# Antibody substitutions against the ribonuclease VapC

The target, VapC from the Terrabacteria group: MSNYICLDTSVLVKFLTGEEGSDKATALLQRVIRNRQLIVLPAFAWAEVGSVLRKKRRRGELAVQEADDLWLEFRQFPGVEYLGDDVIMDRAWKISRYFDLPTLYDAAFMAVAEVVAERTGEECEYWTADGKLVNILGGKRKYVKLLGT

The starting antibody Fv: VH: DVQLQESGPSLVKPSQTLSLTCSVTGDPAALGRLSWIRKFPGNRLEYMGYVSLIGLTYYNPSLKSRISITRDTSKNQYYLDLNSVTTEDTATYYCANMRKGYWGQGTLVTVSA VL: DIVLTQSPATLSVTPGNSVSLSCRASQSVSKFLHWYQQKSHESPRLLIKAASTRVSGIPSRFSGSGSGTDFTLSINSVETEDFGMYFCQQYQTSPYTFGGGTKLEIK

Predicted structure:
């Protein structure tokens, strides 16, 4: 079993909010915590998570207290490490070009997973709820896992 | 689907600790933040607190010196401890996932000598 | 703590008639108010979330309205299965608080 996992922002937010359709994200996070896996993320990921929570609060999907509590919970996640060096940035650019992705956000998560796997010799899965991304990848990156319905 | 079930003693003596268990069955993916709520005689409801999947807790300030909410992810169980109880803690106790709307059936705990 | 005041305490109604239940908050809770139904010795059942959003599976005769401090649960054409206690609950500010309830009973 790998000691490392990369989780997309959408997966993290689904877990935090506990909204409809979040059961699979919750189960995944339980497994991560139970197995003591280190969550590896792009350096911008905390801002992306925070921005989604802020948008949900501003749209009235979360109460003020709910958003504050979820932000605290995210910051208290055990075993989170942020990566953002030049190797990661270069890899993200190459991934984005290879698959012709419209932005670097997905590619940055993939880059973290790839670079961590290379540096540690262990697999690092990247879990996403984005079925369109998984379809674009066409099975060419086996470490990418689609969060089930 | 998720089912929540409270269990524990129905009678507790004053000054003792009231300890309850919430067992969660069905799809474990529905496990997450779990709250405890109690209903007093006379139909007054009180929100007691919660514990998150990562163990972060919130306690109602009225209870904060006496309450502990914990969890065991390997057993899919959540626990409520309420210390130094008095007869005024007599109530029906519920565990719930408030955001998803899942509630247990409730368990009546009587505090009397 | 935000106090929720429900009125009336008891509401007697003949099945087929319509009723409105009131919940007033001591300070604004925006739209972050739930309505629950609770029958004797049962757990609360969530009817309306966020003031006006009916939960899946709840009959269309139930509706909620209001924002800020004044909220209403409406039941059009009350059915015999609707009798029981109704509570409002706010989640704008911790601690979450509940109203004292309205008992809906047969006239």
């Amino acid at each position: 079993m790998s000691n490392y996992i990369c989780l997309d922002t959408s997966v993290l937010v689904k877990f935090l909010t506990g909204e409809e359709g979040s059961d699979k994200a919750t189960a995944l996070l339980q497994r991560v915590i139970r197995n003591r896996q280190l969550i590896v993320l792009p350096a911008f990921a905390w801002a992306e998570v925070g921005s989604v929570l802020r948008k949900k609060r501003r749209r009235g999907e979360l109460a003020v207290q709910e958003a504050d509590d979820l932000w605290l919970e995210f910051r208290q996640f055990p075993g989170v490490e942020y990566l953002g060096d030049d190797v990661i940035m270069d890899r993200a650019w190459k991934i984005s070009r290879y698959f012709d992705l419209p932005t670097l956000y997905d590619a940055a998560f993939m880059a973290v997973a790839e670079v961590v796997a290379e540096r540690t010799g262990e697999e690092c899965e990247y879990w996403t709820a984005d079925g369109k991304l998984v379809n674009i990848l066409g099975g060419k990156r086996k470490y990418v896992k689609l969060l089930g319905t | 689907d998720v089912q929540l079930q409270e269990s524990g003693p129905s009678l507790v003596k004053p000054s003792q600790t009231l300890s309850l268990t919430c067992s969660v069955t069905g799809d474990p993916a529905a496990l997450g933040r779990l709250s405890w709520i109690r209903k007093f005689p006379g139909n007054r409801l009180e929100y007691m607190g919660y514990v998150s999947l990562i163990g972060l807790t919130y306690y109602n300030p009225s209870l904060k010196s006496r309450i502990s909410i914990t969890r065991d992810t390997s057993k899919n169980q959540y626990y409520l401890d309420l210390n130094s109880v008095t007869t005024e803690d007599t109530a029906t106790y519920y565990c719930a996932n408030m955001r998803k709307g899942y509630w247990g059936q409730g368990t009546l705990v009587t505090v009397s000598a | 703590d935000i106090v929720l005041t429900q009125s009336p305490a008891t509401l007697s109604v003949t099945p087929g008639n319509s009723v409105s239940l009131s919940c007033r908050a001591s300070q604004s809770v925006s739209k972050f108010l739930h309505w629950y139904q609770q029958k004797s010795h049962e757990s609360p059942r969530l009817l309306i979330k966020a003031a006006s959003t009916r939960v899946s599976g709840i009959p269309s005769r139930f509706s909620g309205s209001g924002s800020g401090t004044d909220f209403t649960l409406s039941i059009n054409s009350v059915e015999t299965e609707d009798f029981g206690m109704y509570f409002c609950q706010q989640y704008q500010t911790s601690p979450y608080t509940f109203g004292g309830g309205t008992k809906l009973e047969i006239k």

Numbering is sequential along each chain. H: and L: mark the antibody's heavy and light chains, and unprefixed residues belong to the target.

The site was largely helical. CDR-H2 covered a mostly nonpolar patch of Phe15, Leu29, Gln30 and Ile33, while basic heavy-chain residues paired with Asp23, Glu66 and Glu73. The light chain lay along the stretch from Gly60 to Glu66.

All structures here were modeled, so read every effect on binding as a prediction rather than a measurement.

## Step 1: H:L53E

This substitution was predicted to destabilize the complex severely. H:Leu53 in CDR-H2 had nestled against Phe15, Leu29, Gln30 and Ile33, whereas the glutamate variant could not be placed reliably. Burying a carboxylate in such greasy surroundings probably cost too much, and leucine stayed.

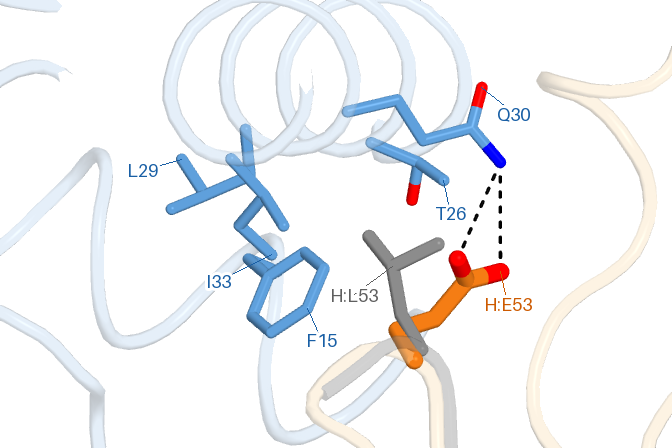
H:L53E beside Phe15, Leu29, Gln30 and Ile33, with the old side chain gray, the new one orange and target residues blue. In every panel, a dashed line is a polar contact in that particular model; some don't hold up in repeat predictions, and the text doesn't count them.

## Step 2: H:Y50R

The calculation was indifferent to arginine at this CDR-H2 position. H:Tyr50 had only grazed Asp69, and H:Arg50 formed a salt bridge with it, while L:Ser94 lost contact with Gln65. The cost of stripping water from the charges may have offset their attraction. Tyrosine was retained.

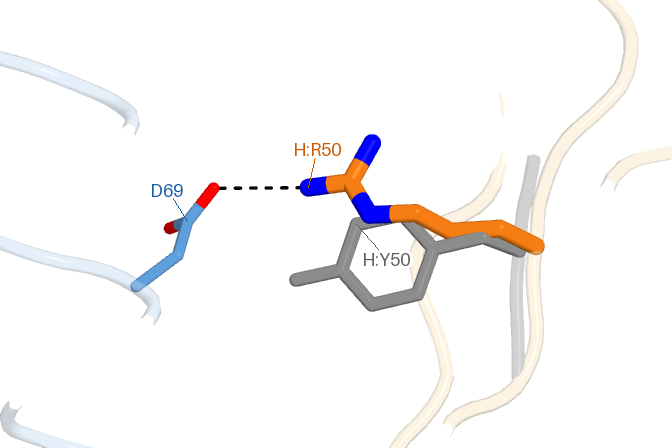
H:Y50R near Asp69.

## Step 3: L:S94K

Lysine here was expected to enhance affinity greatly. L:Ser94 in CDR-L3 had simply rested against Gln65. L:Lys94 hydrogen-bonded to that residue through its backbone and reached Asp69 for a salt bridge, a likely source of the gain. Elsewhere, H:Lys100 gained a hydrogen bond to Thr26, and H:Tyr102 one to Asp23. This variant became the parent sequence.

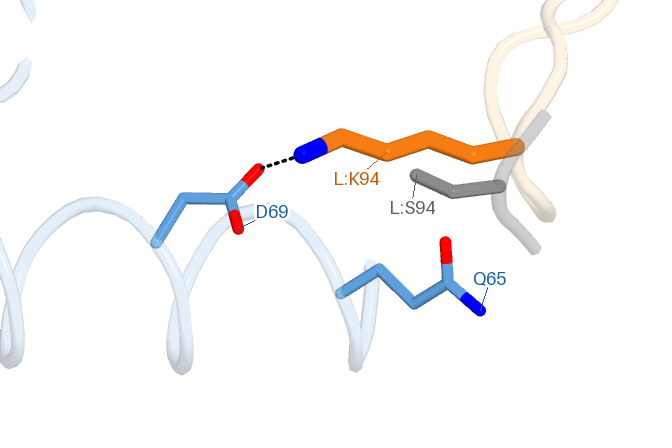
L:S94K with Gln65 and Asp69.

## Step 4: H:K100I

Affinity was expected to fall with isoleucine. H:Lys100 in CDR-H3 had touched Gly18, paired with Asp23 and hydrogen-bonded to Thr26. Isoleucine, lacking both the reach and the charge, merely brushed Gly18. Losing those polar contacts probably explained the decline, and lysine stayed.

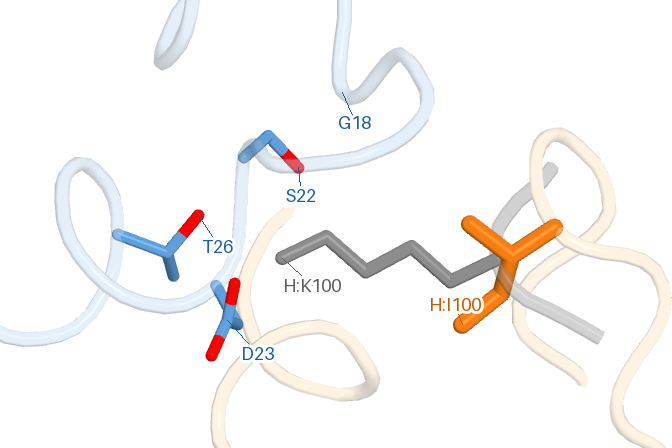
H:K100I among Gly18, Ser22, Asp23 and Thr26.

## Step 5: L:T93S

Predicted binding hardly moved. Threonine and serine at this CDR-L3 position both skimmed Gln65, suggesting that the threonine methyl group contributed little. The parent sequence stood.

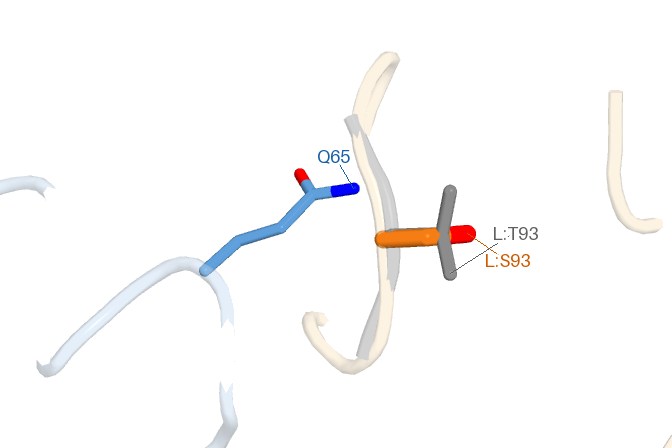
L:T93S next to Gln65.

## Step 6: L:F32H

Histidine was neither favored nor disfavored by the calculation. L:Phe32 in CDR-L1 had lain across Gly60, Leu62 and Ala63. The smaller ring kept the latter two contacts and hydrogen-bonded to the Gly60 backbone, but L:Lys31 lost its own bond there. The trade appeared even, and phenylalanine remained.

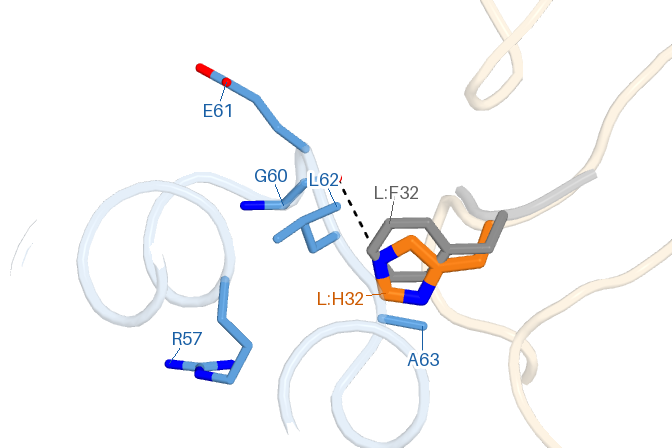
L:F32H beside Gly60, Leu62 and Ala63.

## Step 7: H:L56I

This swap was expected to leave affinity about the same. H:Leu56 in CDR-H2 had contacted Leu72, Glu73 and Gln76, and its isomer gave up only Leu72. Either branching pattern apparently served, so leucine stayed.

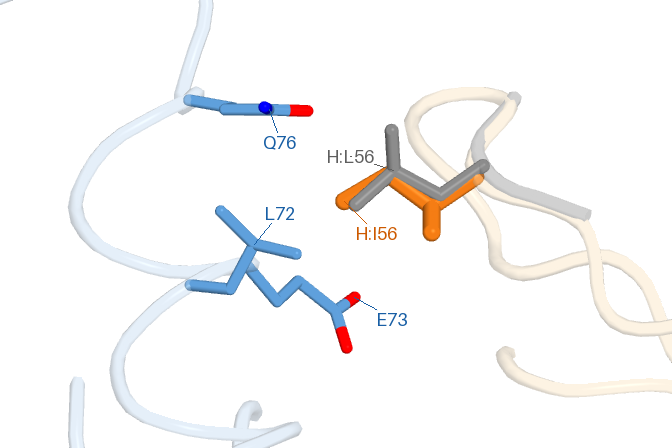
H:L56I against Leu72, Glu73 and Gln76.

## Step 8: H:R99Y

Tyrosine was predicted to diminish binding. H:Arg99 in CDR-H3 had hydrogen-bonded to the Thr17 backbone, touched Gly18 and formed a salt bridge with Glu66. Tyrosine found no lasting partner, and the nearby bonds from H:Lys100 to Thr26 and H:Tyr102 to Asp23 vanished. A flexible, positive hydrogen-bond donor seemed better suited here, and arginine was kept.

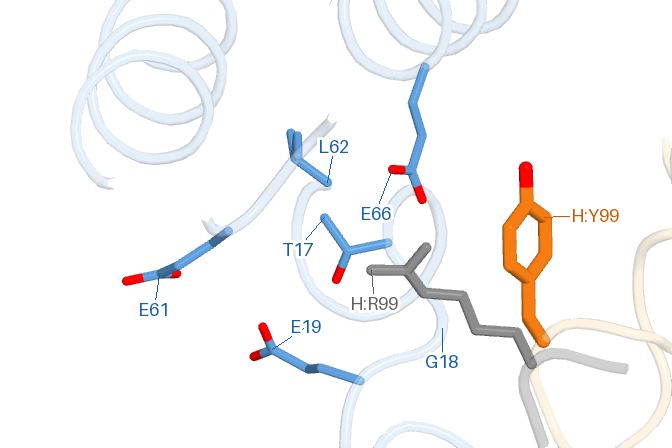
H:R99Y near Thr17, Gly18 and Glu66.

## Step 9: L:S56K

The calculation showed no real preference. Like serine, lysine at this CDR-L2 position made only glancing contact with Glu20. An opposite charge nearby did not guarantee a salt bridge, and the substitution was dropped.

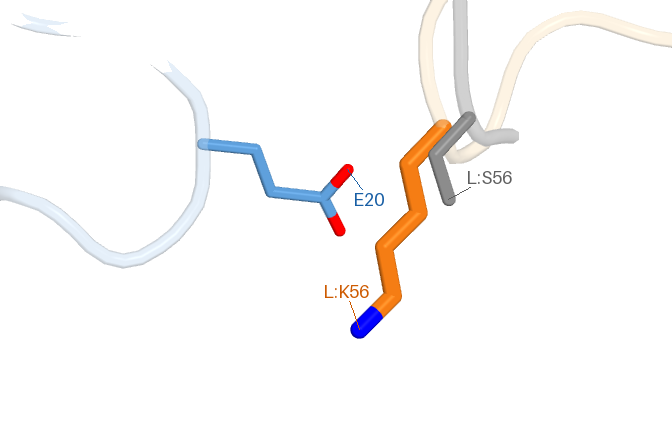
L:S56K near Glu20.

## Step 10: H:S52T

Threonine was predicted to stabilize the complex. H:Ser52 in CDR-H2 had scarcely reached Glu73, whereas H:Thr52 sat against it, its added methyl group plausibly filling a small gap. H:Ala29 also gained a backbone hydrogen bond to Gln30. The substitution joined L:S94K in the parent sequence.

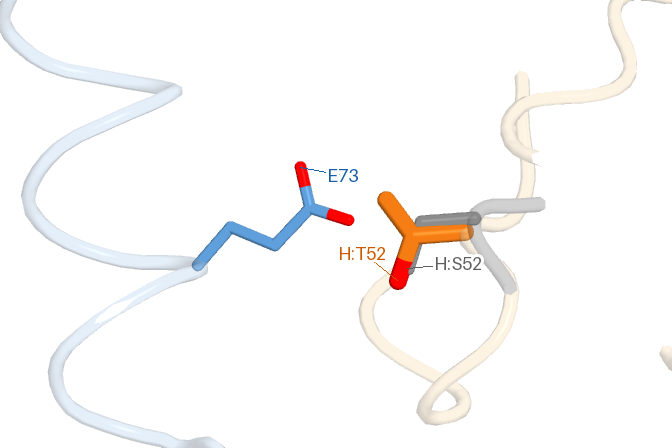
H:S52T beside Glu73.

## Step 11: H:A29S

The calculation disfavored serine in this part of CDR-H1. The backbone hydrogen bond from H:Ala29 to Gln30 gave way to contacts between H:Ser29 and Asp23 and Ala27, while H:Tyr102 lost its packing against Asp23. The loop may have settled less comfortably, and alanine stayed.

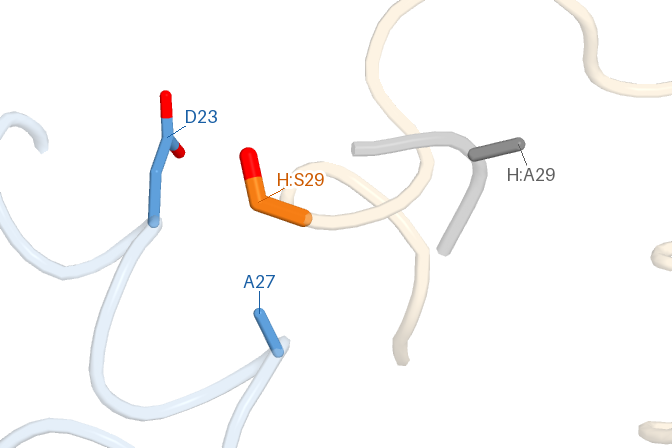
H:A29S near Asp23 and Ala27, with the old binder overlaid on the new pose.

## Step 12: H:G32L

Leucine was expected to reduce affinity. H:Gly32 in CDR-H1 had lain just within reach of Thr26, and leucine pressed against both Thr26 and Phe15. However, H:Ala29 lost its bond to Gln30, and H:Lys100 lost Gly18 and Thr26. The extra bulk probably displaced useful neighbors, so glycine remained.

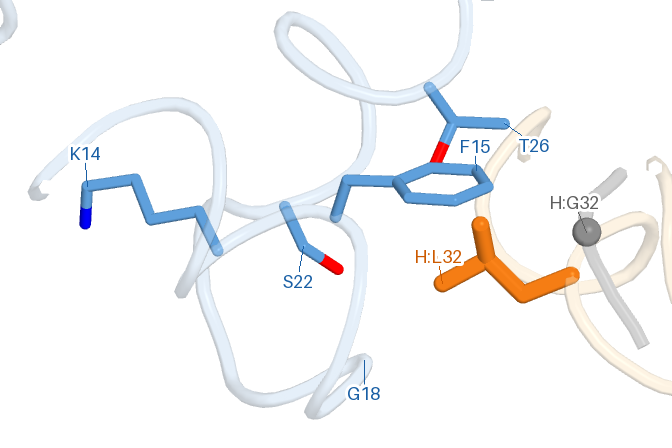
H:G32L beside Phe15, Gly18 and Thr26.

## Step 13: L:K94Q

Predicted binding diminished with glutamine. It preserved the backbone hydrogen bond to Gln65 and leaned against that residue, but the salt bridge to Asp69 was gone. Together with step 3, this pointed to charge as the main advantage of L:Lys94, which was retained.

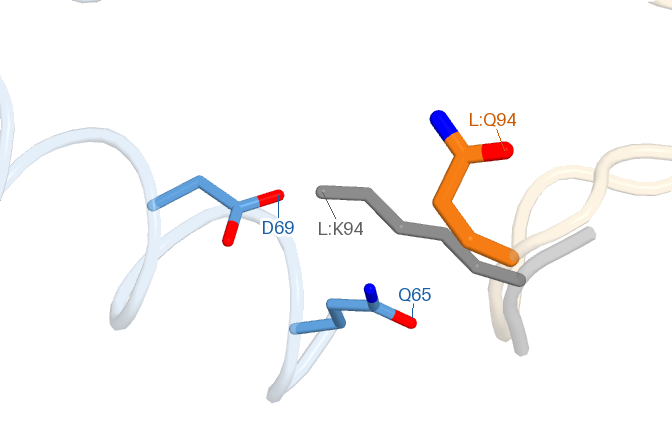
L:K94Q with Gln65 and Asp69.

## Step 14: L:T93H

Histidine was predicted to destabilize the complex. It grazed Gln65 much as threonine had, so the local contacts did not explain the result, although the distant bond from H:Ala29 to Gln30 disappeared. Threonine stayed.

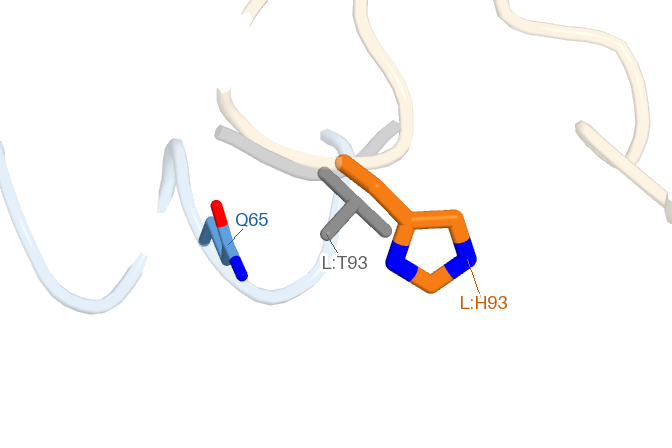
L:T93H next to Gln65.

## Step 15: L:Q92D

Expected affinity was essentially unchanged, and aspartate was not adopted. Both side chains at this CDR-L3 position only skirted Ala63 and Gln65. The bond from H:Ala29 to Gln30 disappeared here too, so its loss alone was a weak explanation for earlier declines.

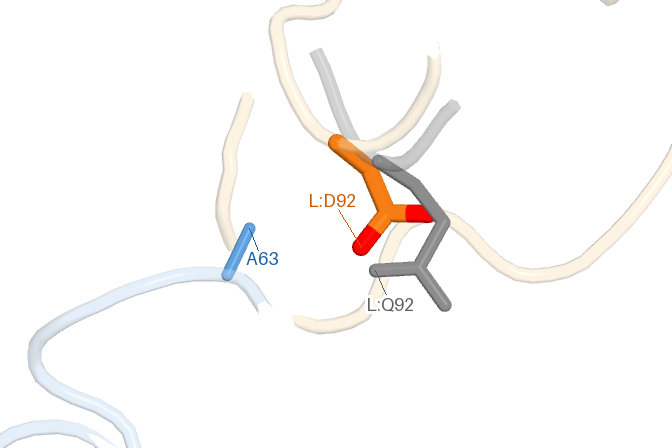
L:Q92D near Ala63.

## Step 16: L:Q92Y

Tyrosine made little difference to predicted binding. The ring engaged Ala63 and Gln65 no more than glutamine had, though L:Thr93 gained a hydrogen bond to Gln65. The position appeared peripheral, and the parent sequence stood.

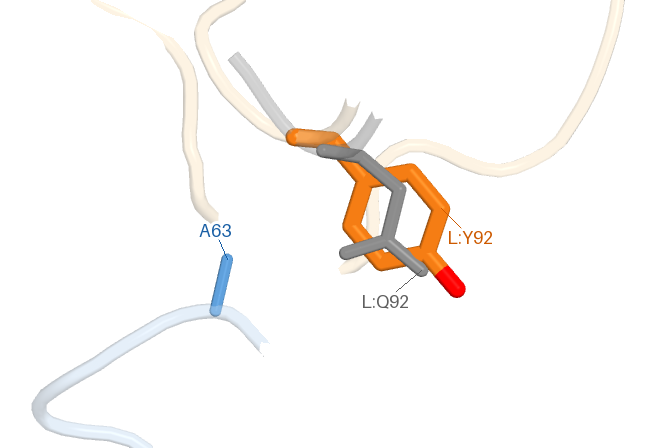
L:Q92Y near Ala63.

## Step 17: H:L53A

Alanine was predicted to diminish binding. It still touched Phe15 and Gln30 but fell short of Leu29 and Ile33. H:Arg33 also lost its salt bridge with Glu73, H:Ile54 lost Pro78, and H:Leu56 lost Leu72. Read alongside step 1, this suggested that the patch needed both size and hydrophobicity. Leucine stayed.

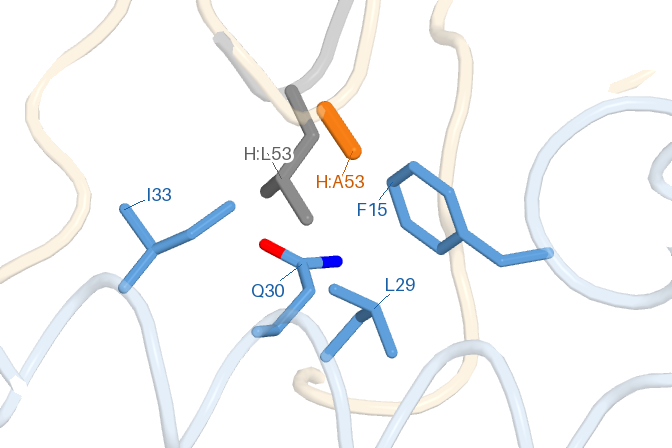
H:L53A facing Phe15, Leu29, Gln30 and Ile33.

## The final design

The best design carried L:S94K and H:S52T and was expected to bind far more strongly than the starting antibody.

Its sequence: VH: DVQLQESGPSLVKPSQTLSLTCSVTGDPAALGRLSWIRKFPGNRLEYMGYVTLIGLTYYNPSLKSRISITRDTSKNQYYLDLNSVTTEDTATYYCANMRKGYWGQGTLVTVSA VL: DIVLTQSPATLSVTPGNSVSLSCRASQSVSKFLHWYQQKSHESPRLLIKAASTRVSGIPSRFSGSGSGTDFTLSINSVETEDFGMYFCQQYQTKPYTFGGGTKLEIK

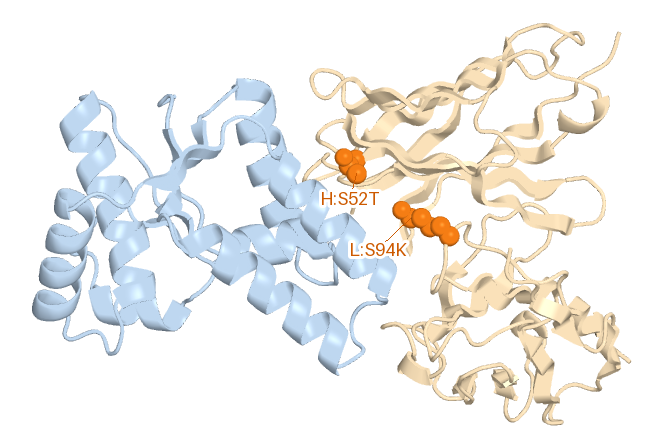
The whole final complex, with the target pale blue, the antibody pale orange and the side chains changed from the start as orange spheres.

## What the target wants from a binder

The predictions favored a hydrophobic anchor supported by well-placed positive charges. Leucine at H:53 filled the patch around Phe15, Leu29 and Ile33, and threonine at H:52 fitted against Glu73. Lysines at L:94 and H:100 paired with Asp69 and Asp23. Arginine at H:99 bonded to the Thr17 backbone, although its salt bridge to Glu66 was not evident in the final model. H:Arg33 and H:Ile54 also contacted the target but were never varied.

The calculations argued against charging or shrinking H:53, neutralizing L:94, H:99 or H:100, adding bulk at H:32 or L:93, and placing serine at H:29. The substitutions tried at L:32, L:92 and H:56 were tolerated. Extra positive charge at H:50 or L:56 brought no predicted gain, so this acidic surface appeared to reward a basic side chain only at particular positions.